A tyrosine on one helix of the phosphorelay protein LuxU offers a broad aromatic ring to any partner that approaches. LuxU is the target here, and its partner is a helical minibinder of 90 residues.

Target sequence: MRVTEVNYLLEHVCFGDAIEANELVLTFYNEILKLGNNTCFKSDFFVLQDEMQRSLHKLTGSSGLMGLNSLSCYIKTITYTDDYVINYYLYKKSTKAILSYLQDILLILRK

Starting binder: MSKISYKDPENFEIYEKVVEKLVKDDWEKLKKLVKKMSKKQKKVVLKLLKKMLKILRMLAKVDFDFDADLKKELKKIIKKIEKVLEEVEK

In silico complex, binder last:
């Protein structure tokens, strides 16, 4: 499964350029880290959650363009409702798994 | 816009406390918190948990394979929320 996704990214998105493929995945990984560091339920809670919703929509699109279809489907499902409390919870529960998956892809690309 | 968060500012602290317990997997503390709530507050939390349960059940049916442990965890969370609902609605 991961090998198929890596082959698609490398051959069809990056046209055989493994350095470019690695940089795309690393950029996506860093965006997931940045989004996952949002922790505040203070006076800005609702603004933060709207920003999270928009970020998750962007991540659905970018993961799909890179051919990471299983991840794209999952993120799309998280954002299926406009309930930011539920979306925040599900993202927080998923961050470790998403990062681990991206690390596996990076390891494959380096070989 | 989020329907739950924008209708009643008094619910903000309730959501914050409940979601904190959910994120940390503090199920016993969550149950104790909800049992101490007023009838009005308890109704708000039960609505949130029931909606969350619906979405979690949808996620458990999604065909994703990037992380098998996540899918297993989601199924455990479903059971935990079901237990909280049963105990709180008594």
């Amino acid at each position: 499964m991961r090998v198929t996704e890596v082959n698609y990214l490398l051959e069809h998105v990056c046209f055989g350029d493994a350095i470019e493929a690695n940089e795309l995945v690393l950029t996506f990984y860093n965006e997931i880290l940045k989004l996952g560091n949002n922790t505040c339920f203070k006076s800005d809670f609702f603004v933060l959650q709207d920003e999270m919703q928009r970020s998750l929509h962007k991540l659905t699109g970018s993961s799909g363009l890179m051919g990471l279809n299983s991840l794209s489907c999952y993120i799309k499902t998280i954002t299926y409702t406009d309930d930011y409390v539920i979306n925040y919870y599900l993202y927080k529960k998923s961050t470790k798994a998403i990062l681990s998956y991206l690390q596996d892809i990076l390891l494959i690309l380096r070989k | 816009m989020s329907k739950i968060s924008y209708k009643d500012p008094e619910n903000f602290e309730i959501y914050e406390k409940v979601v904190e317990k959910l994120v940390k997997d503090d199920w016993e503390k969550l149950k104790k918190l909800v049992k101490k709530m007023s009838k009005k507050q308890k109704k708000v939390v039960l609505k949130l948990l029931k909606k969350m349960l619906k979405i979690l059940r949808m996620l458990a049916k999604v065909d994703f394979d990037f992380d098998a442990d996540l899918k297993k965890e989601l199924k455990k969370i479903i059971k935990k929320i079901e237990k909280v609902l049963e105990e709180v609605e008594k």

Nothing here has been assayed: every structure and every effect on binding is a model's prediction.

That tyrosine is the target's Tyr74, and at the start the binder surrounds it with Leu59 from helix 3, Phe64 and Phe66 from the following loop, and Leu70 from helix 4. The binder's helix 1 lies across target Phe41, Phe45, Tyr88 and Tyr89. Salt bridges join binder Asp25 to target Lys93 and binder Lys51 to target Asp83. Each mutant is made from the running best, initially the starting binder, and its swaps are kept only if it fares better.

The first mutant has glutamate in place of Phe12 and glycine in place of Leu48; predicted binding is greatly diminished. From helix 1, Phe12 rests against target Lys42, Phe45 and Phe46, whereas glutamate finds no lasting partner. In helix 3, Leu48 covers target Val85 and Ile86, but glycine only grazes Ile86. Two hydrophobic patches are uncovered at once, and either could account for the loss.

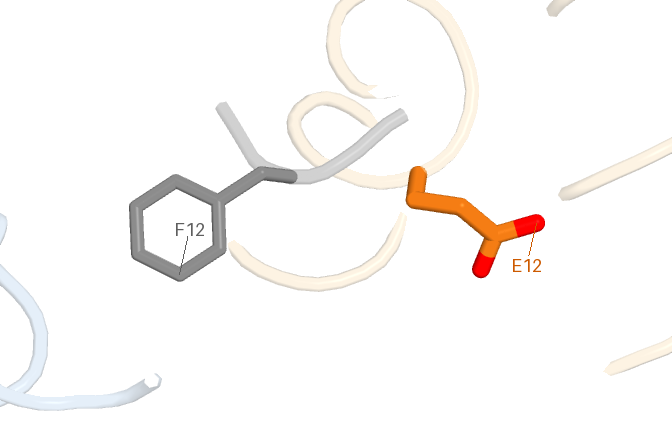
Glutamate in place of Phe12, with the old binder overlaid on the new pose, the old side chain gray and the new orange; target residues, blue elsewhere, are too distant to appear. Throughout, dashed lines are the polar contacts of just the one model drawn; a bond that most other predictions lack is treated as absent in the text.

With glycine in place of Asp25 and isoleucine in place of Leu70, modelled binding appears diminished. Glycine removes the loop's salt bridge to target Lys93. Isoleucine stays against target Tyr74 but lets go of Ala97, and the binder's helix 3 also sheds some packing. This mutant alone cannot apportion the blame.

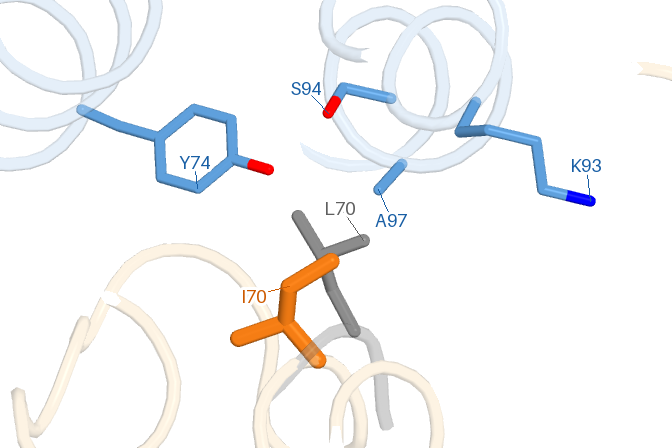
Isoleucine in place of Leu70, near target Tyr74, Lys93, Ser94 and Ala97.

For alanine in place of Ser2 and isoleucine in place of Leu70, the predicted effect on binding is about null. Ser2, near the binder's amino terminus, has only a glancing contact with target Asp83 to lose. Isoleucine comes with the same packing losses as before, now without evident cost, which points to the missing Asp25 as the previous mutant's likely problem.

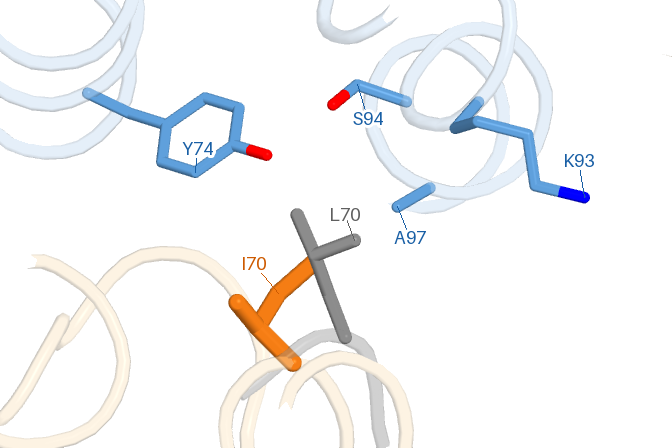
Isoleucine in place of Leu70 in this mutant, with target Tyr74, Lys93, Ser94 and Ala97.

Given asparagine in place of Ile4 and asparagine in place of Phe64, the binder is expected to hold the target about as tightly as the running best. Both sit in loops. Position 4 loses touch with target Asp83, and position 64 moves from target Tyr74 to Ser70. The ring of Phe64 seems dispensable, though new contacts elsewhere, such as binder Lys7 against target Phe46, may compensate.

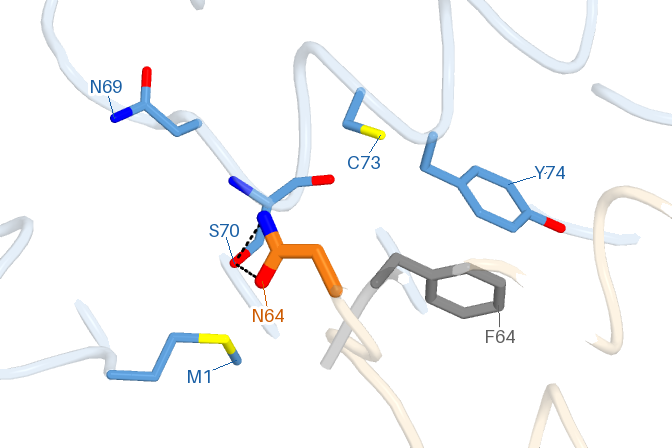
Asparagine in place of Phe64, among target residues including Ser70, Cys73 and Tyr74.

Carrying aspartate in place of Glu16 and glutamate in place of Asp65, the binder is predicted to be little different from the running best. Both swaps preserve charge. The shorter acid in helix 1 still reaches target Phe41, while the longer one in the loop keeps target Met1 but forfeits its hydrogen bonds to Ser70. Such bonds compete with water and may be worth little.

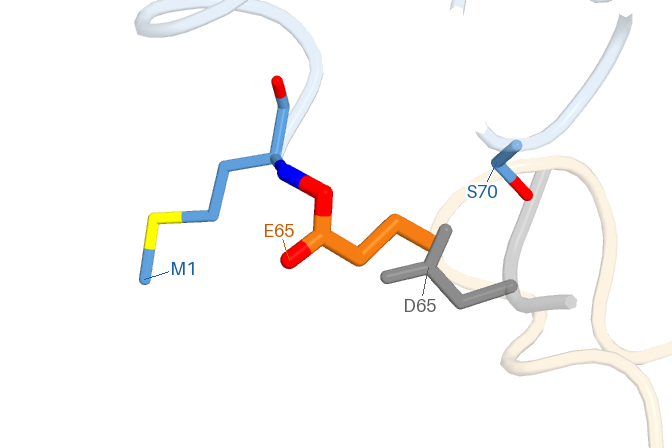
Glutamate in place of Asp65, beside target Met1 and Ser70.

The next mutant has alanine in place of Leu53 and leucine in place of Phe66; predicted binding is roughly preserved. Position 53, in helix 3, has no stable contact either way. Leucine at 66 gives up target Ser70 and Ala97 but still nestles among Leu71, Tyr74, Ile98 and Tyr101, keeping the backbone hydrogen bond to Arg2. A large aliphatic group can apparently stand in for the ring.

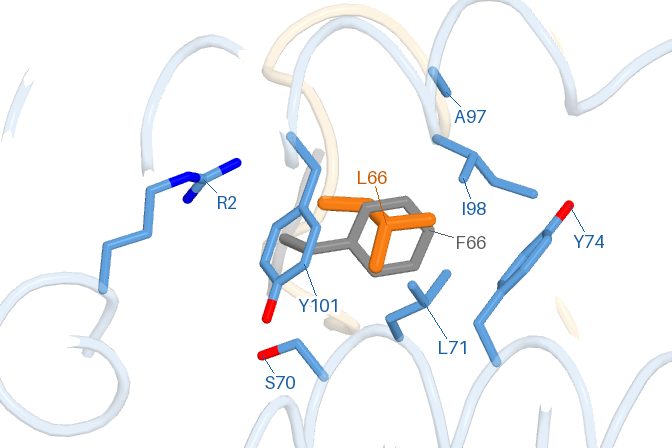
Leucine in place of Phe66, among target residues including Leu71, Tyr74, Ile98 and Tyr101.

With asparagine in place of Tyr6 and glycine in place of Phe64, modelled binding appears enhanced. Both swaps remove loop packing, Tyr6 from target Phe46 and Tyr84, and Phe64 from target Tyr74. In return, binder Val62 settles against target Cys73 and Tyr74, and the backbone of binder Asp63 hydrogen-bonds to target Ser70. Flexible glycine may let the loop fit more closely, although neither swap is tested alone. Both are carried into the new running best.

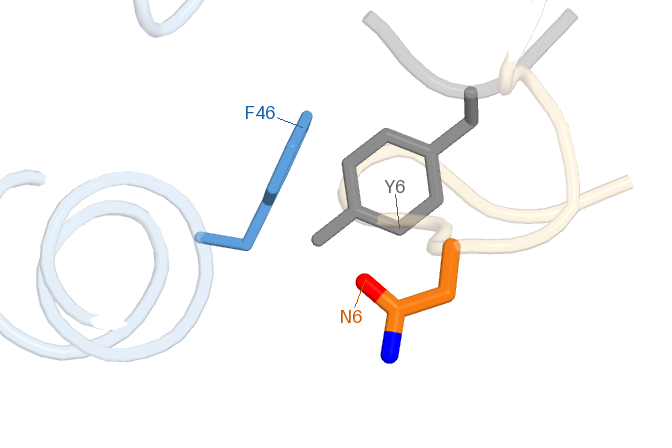
Asparagine in place of Tyr6, near target Phe46, with the old binder overlaid on the new pose.

For glutamine in place of Phe12 and glutamine in place of Phe66, the predicted effect on binding is strongly unfavorable. Position 12 trades target Lys42 for Phe46. Position 66 leaves the target pocket formed by Leu71, Tyr74, Ala97, Ile98 and Tyr101, merely brushing Cys73, and the whole binder shifts. A polar amide plausibly suits that oily pocket poorly, though position 12 may share the cost.

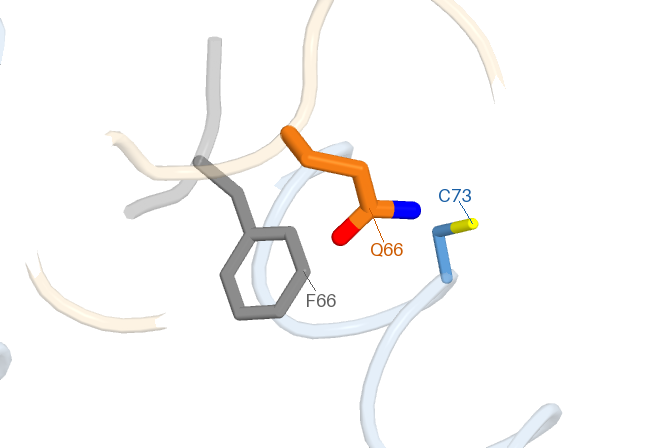
Glutamine in place of Phe66, near target Cys73, with the old binder overlaid on the new pose.

Given phenylalanine in place of Leu48 and valine in place of Met58, the binder is expected to hold the target less tightly. Both lie in helix 3. Phenylalanine meets the same target residues as leucine, Val85 and Ile86, while the shorter valine keeps Thr77 but misses Tyr80. Lost reach, valine's weaker taste for helices or the added bulk at 48 could each contribute.

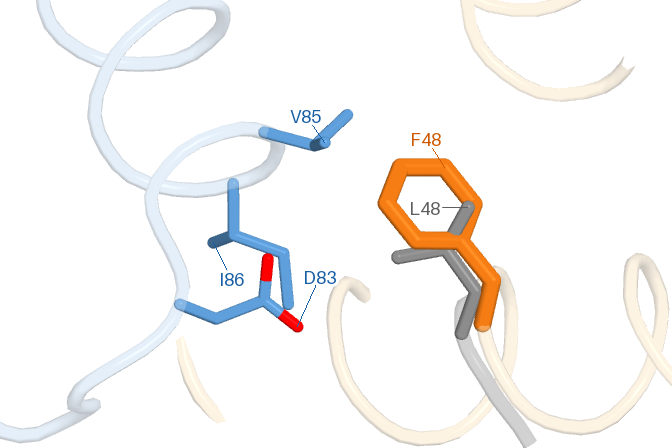
Phenylalanine in place of Leu48, beside target Asp83, Val85 and Ile86.

Carrying leucine in place of Ile4 and glutamate in place of Val23, the binder is predicted to be on a par with the running best. Position 4 hardly engages the target either way. In helix 1, Val23 touches target Tyr89 and makes a backbone hydrogen bond to Lys93; glutamate instead leans on Tyr88 and hydrogen-bonds to it. The exchange looks about even.

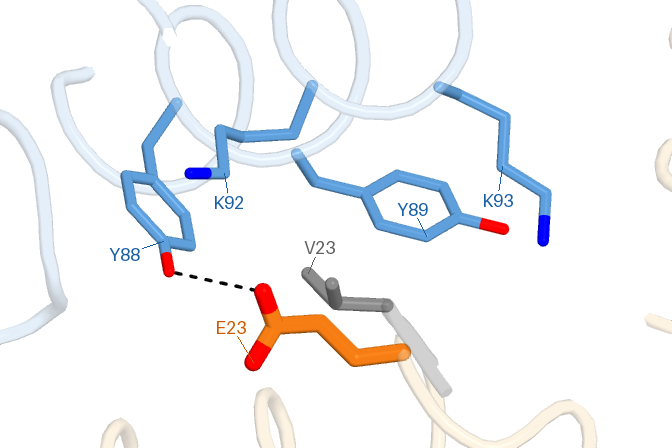
Glutamate in place of Val23, near target Tyr88, Tyr89, Lys92 and Lys93.

Another mutant has proline in place of Leu59 and alanine in place of Phe66; predicted binding is greatly diminished. Leu59 spans target Tyr74, Thr77, Ile78 and Leu90. Proline holds none of them and, lacking a backbone amide hydrogen, may distort helix 3. Alanine abandons the hydrophobic pocket for target Met1, and the binder changes position. Either loss could be severe.

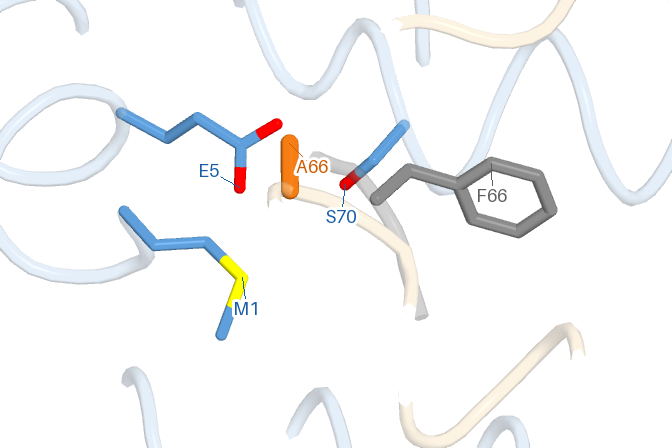
Alanine in place of Phe66, near target Met1, Glu5 and Ser70, with the old binder overlaid on the new pose.

With glutamate in place of Leu22 and aspartate in place of Val62, modelled binding appears sharply diminished. In the running best, Leu22 of helix 1 lies against target Tyr89, and the loop's Val62 against target Cys73 and Tyr74. The mutant cannot be placed reliably on the target, so its contacts are unknown. The price of burying carboxylates against these largely nonpolar surfaces is a reasonable suspect.

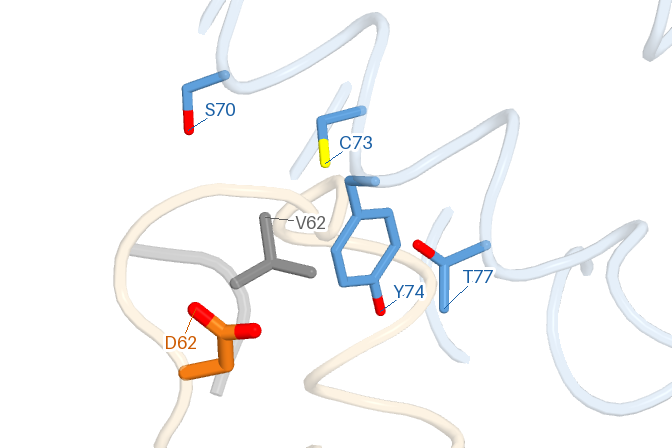
Aspartate in place of Val62, with the mutant overlaid on the earlier pose beside target Ser70, Cys73, Tyr74 and Thr77.

For glutamine in place of Glu13 and serine in place of Asp63, the predicted effect on binding is essentially null. Position 13, in helix 1, has no regular partner before or after. Position 63 exchanges its backbone hydrogen bond to target Ser70 for contact with Tyr74, suggesting that the loop has more than one acceptable fit.

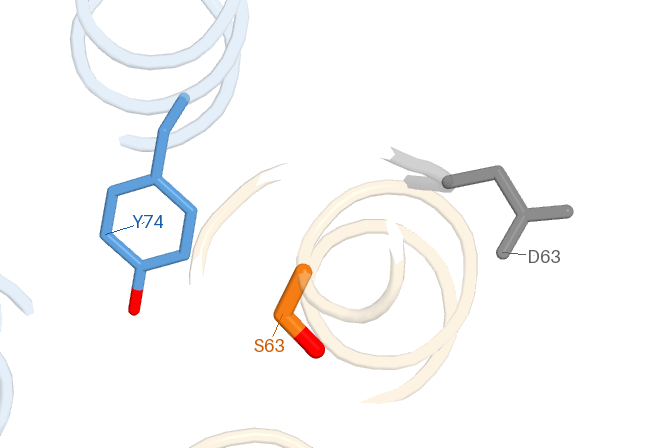
Serine in place of Asp63, beside target Tyr74, with the old binder overlaid on the new pose.

Given glycine in place of Asp63 and valine in place of Asp65, the binder is expected to hold the target about as tightly as the running best. These loop positions lose backbone hydrogen bonds to target Ser70 and Arg2, along with contact to Met1, and now only skim the surface. Removing Asp65 also takes a negative charge away from target Glu5, which may offset the losses.

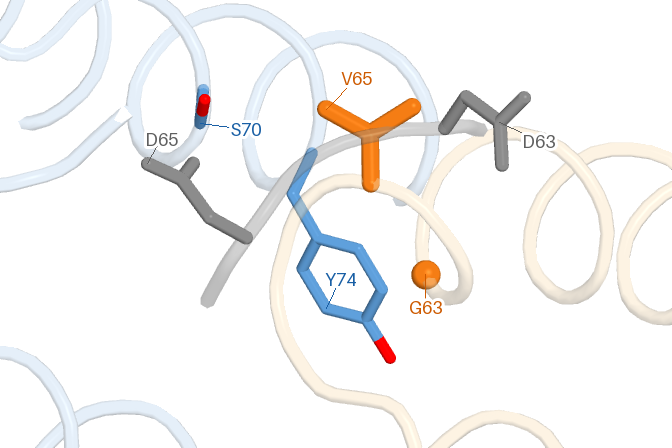
Valine in place of Asp65 and glycine in place of Asp63, near target Ser70 and Tyr74, with the old binder overlaid on the new pose.

Carrying serine in place of Tyr15 and leucine in place of Met58, the binder is predicted to be stronger than the running best. In helix 1, serine nearly withdraws from target Val85, while binder Val19 gains target Tyr89. Leucine, a good helix former, retains methionine's contacts with target Thr77 and Tyr80, and binder Phe66 regains a backbone hydrogen bond to target Ser70. Other contacts lapse, so the cause of the gain is unclear. Both swaps enter the running best.

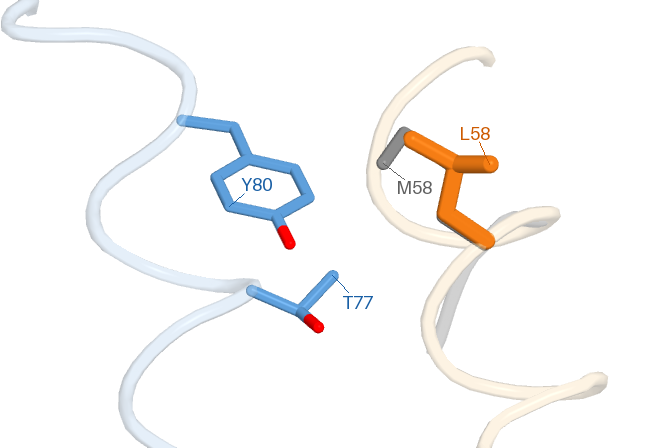
Leucine in place of Met58, beside target Thr77 and Tyr80.

The next mutant has methionine in place of Val19 and valine in place of Asp65; predicted binding is diminished. Val19 fits among target Phe41, Val85, Tyr88 and Tyr89, and the longer methionine loses Tyr88. Position 65 gives up only faint contacts with target Met1 and Ser70. Since valine was tolerated there earlier, albeit in different company, methionine is the likelier cause.

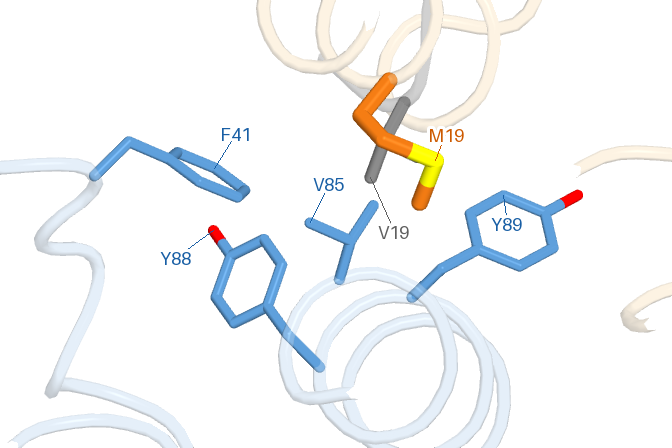
Methionine in place of Val19, among target Phe41, Val85, Tyr88 and Tyr89.

With alanine in place of Glu16 and proline in place of Lys39, modelled binding appears unaffected. Alanine still touches target Phe41, as glutamate and aspartate do, so that contact seems to need neither length nor charge. Position 39, in helix 3, has no settled contact with the target in either form.

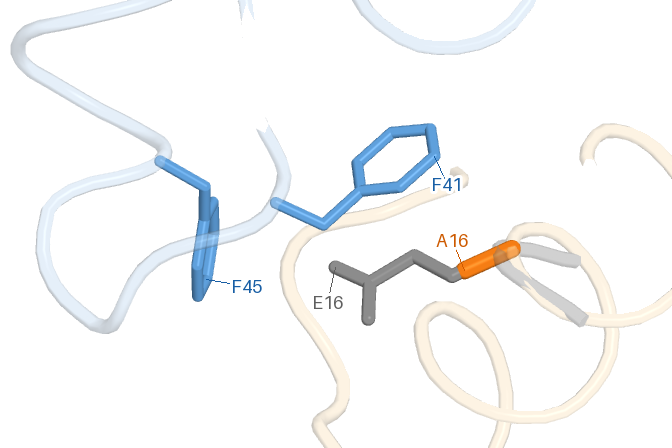
Alanine in place of Glu16, near target Phe41 and Phe45.

The best design overall has asparagine in place of Tyr6, serine in place of Tyr15, leucine in place of Met58 and glycine in place of Phe64. It is predicted to bind better than the starting binder, and its interface is modelled with confidence.

Final binder: MSKISNKDPENFEISEKVVEKLVKDDWEKLKKLVKKMSKKQKKVVLKLLKKMLKILRLLAKVDGDFDADLKKELKKIIKKIEKVLEEVEK

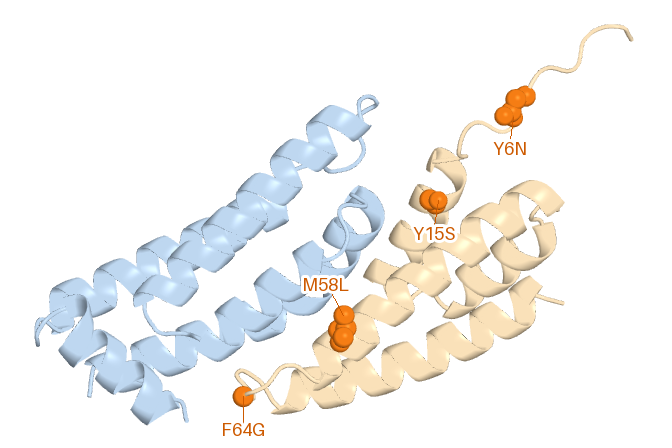
The final complex, with the target pale blue, the binder pale orange and the side chains that differ from the start as orange spheres.

The predictions favor a binder that gathers hydrophobic side chains around the target's Tyr74. That means phenylalanine or leucine at binder position 66, leucine at 59 and valine at 62. Along helix 3 they favor leucine at 58, long enough to reach target Tyr80, and leucine at 48 against target Ile86. In helix 1, a compact Val19 and the nonpolar Phe12 and Leu22 suit the target's aromatic patch, while binder Asp25 supplies a counter-charge to target Lys93. Smaller residues at binder positions 6, 15 and 64 accompany the gains, and positions 4, 16 and 63 tolerate variety.

The predictions disfavor mutants that put charged, polar or very small residues at the main hydrophobic positions, or proline at 59. Added bulk is no sure remedy, since mutants with methionine at 19 or phenylalanine at 48 also fare worse. Because the swaps come in pairs, each preference at a single position remains an inference.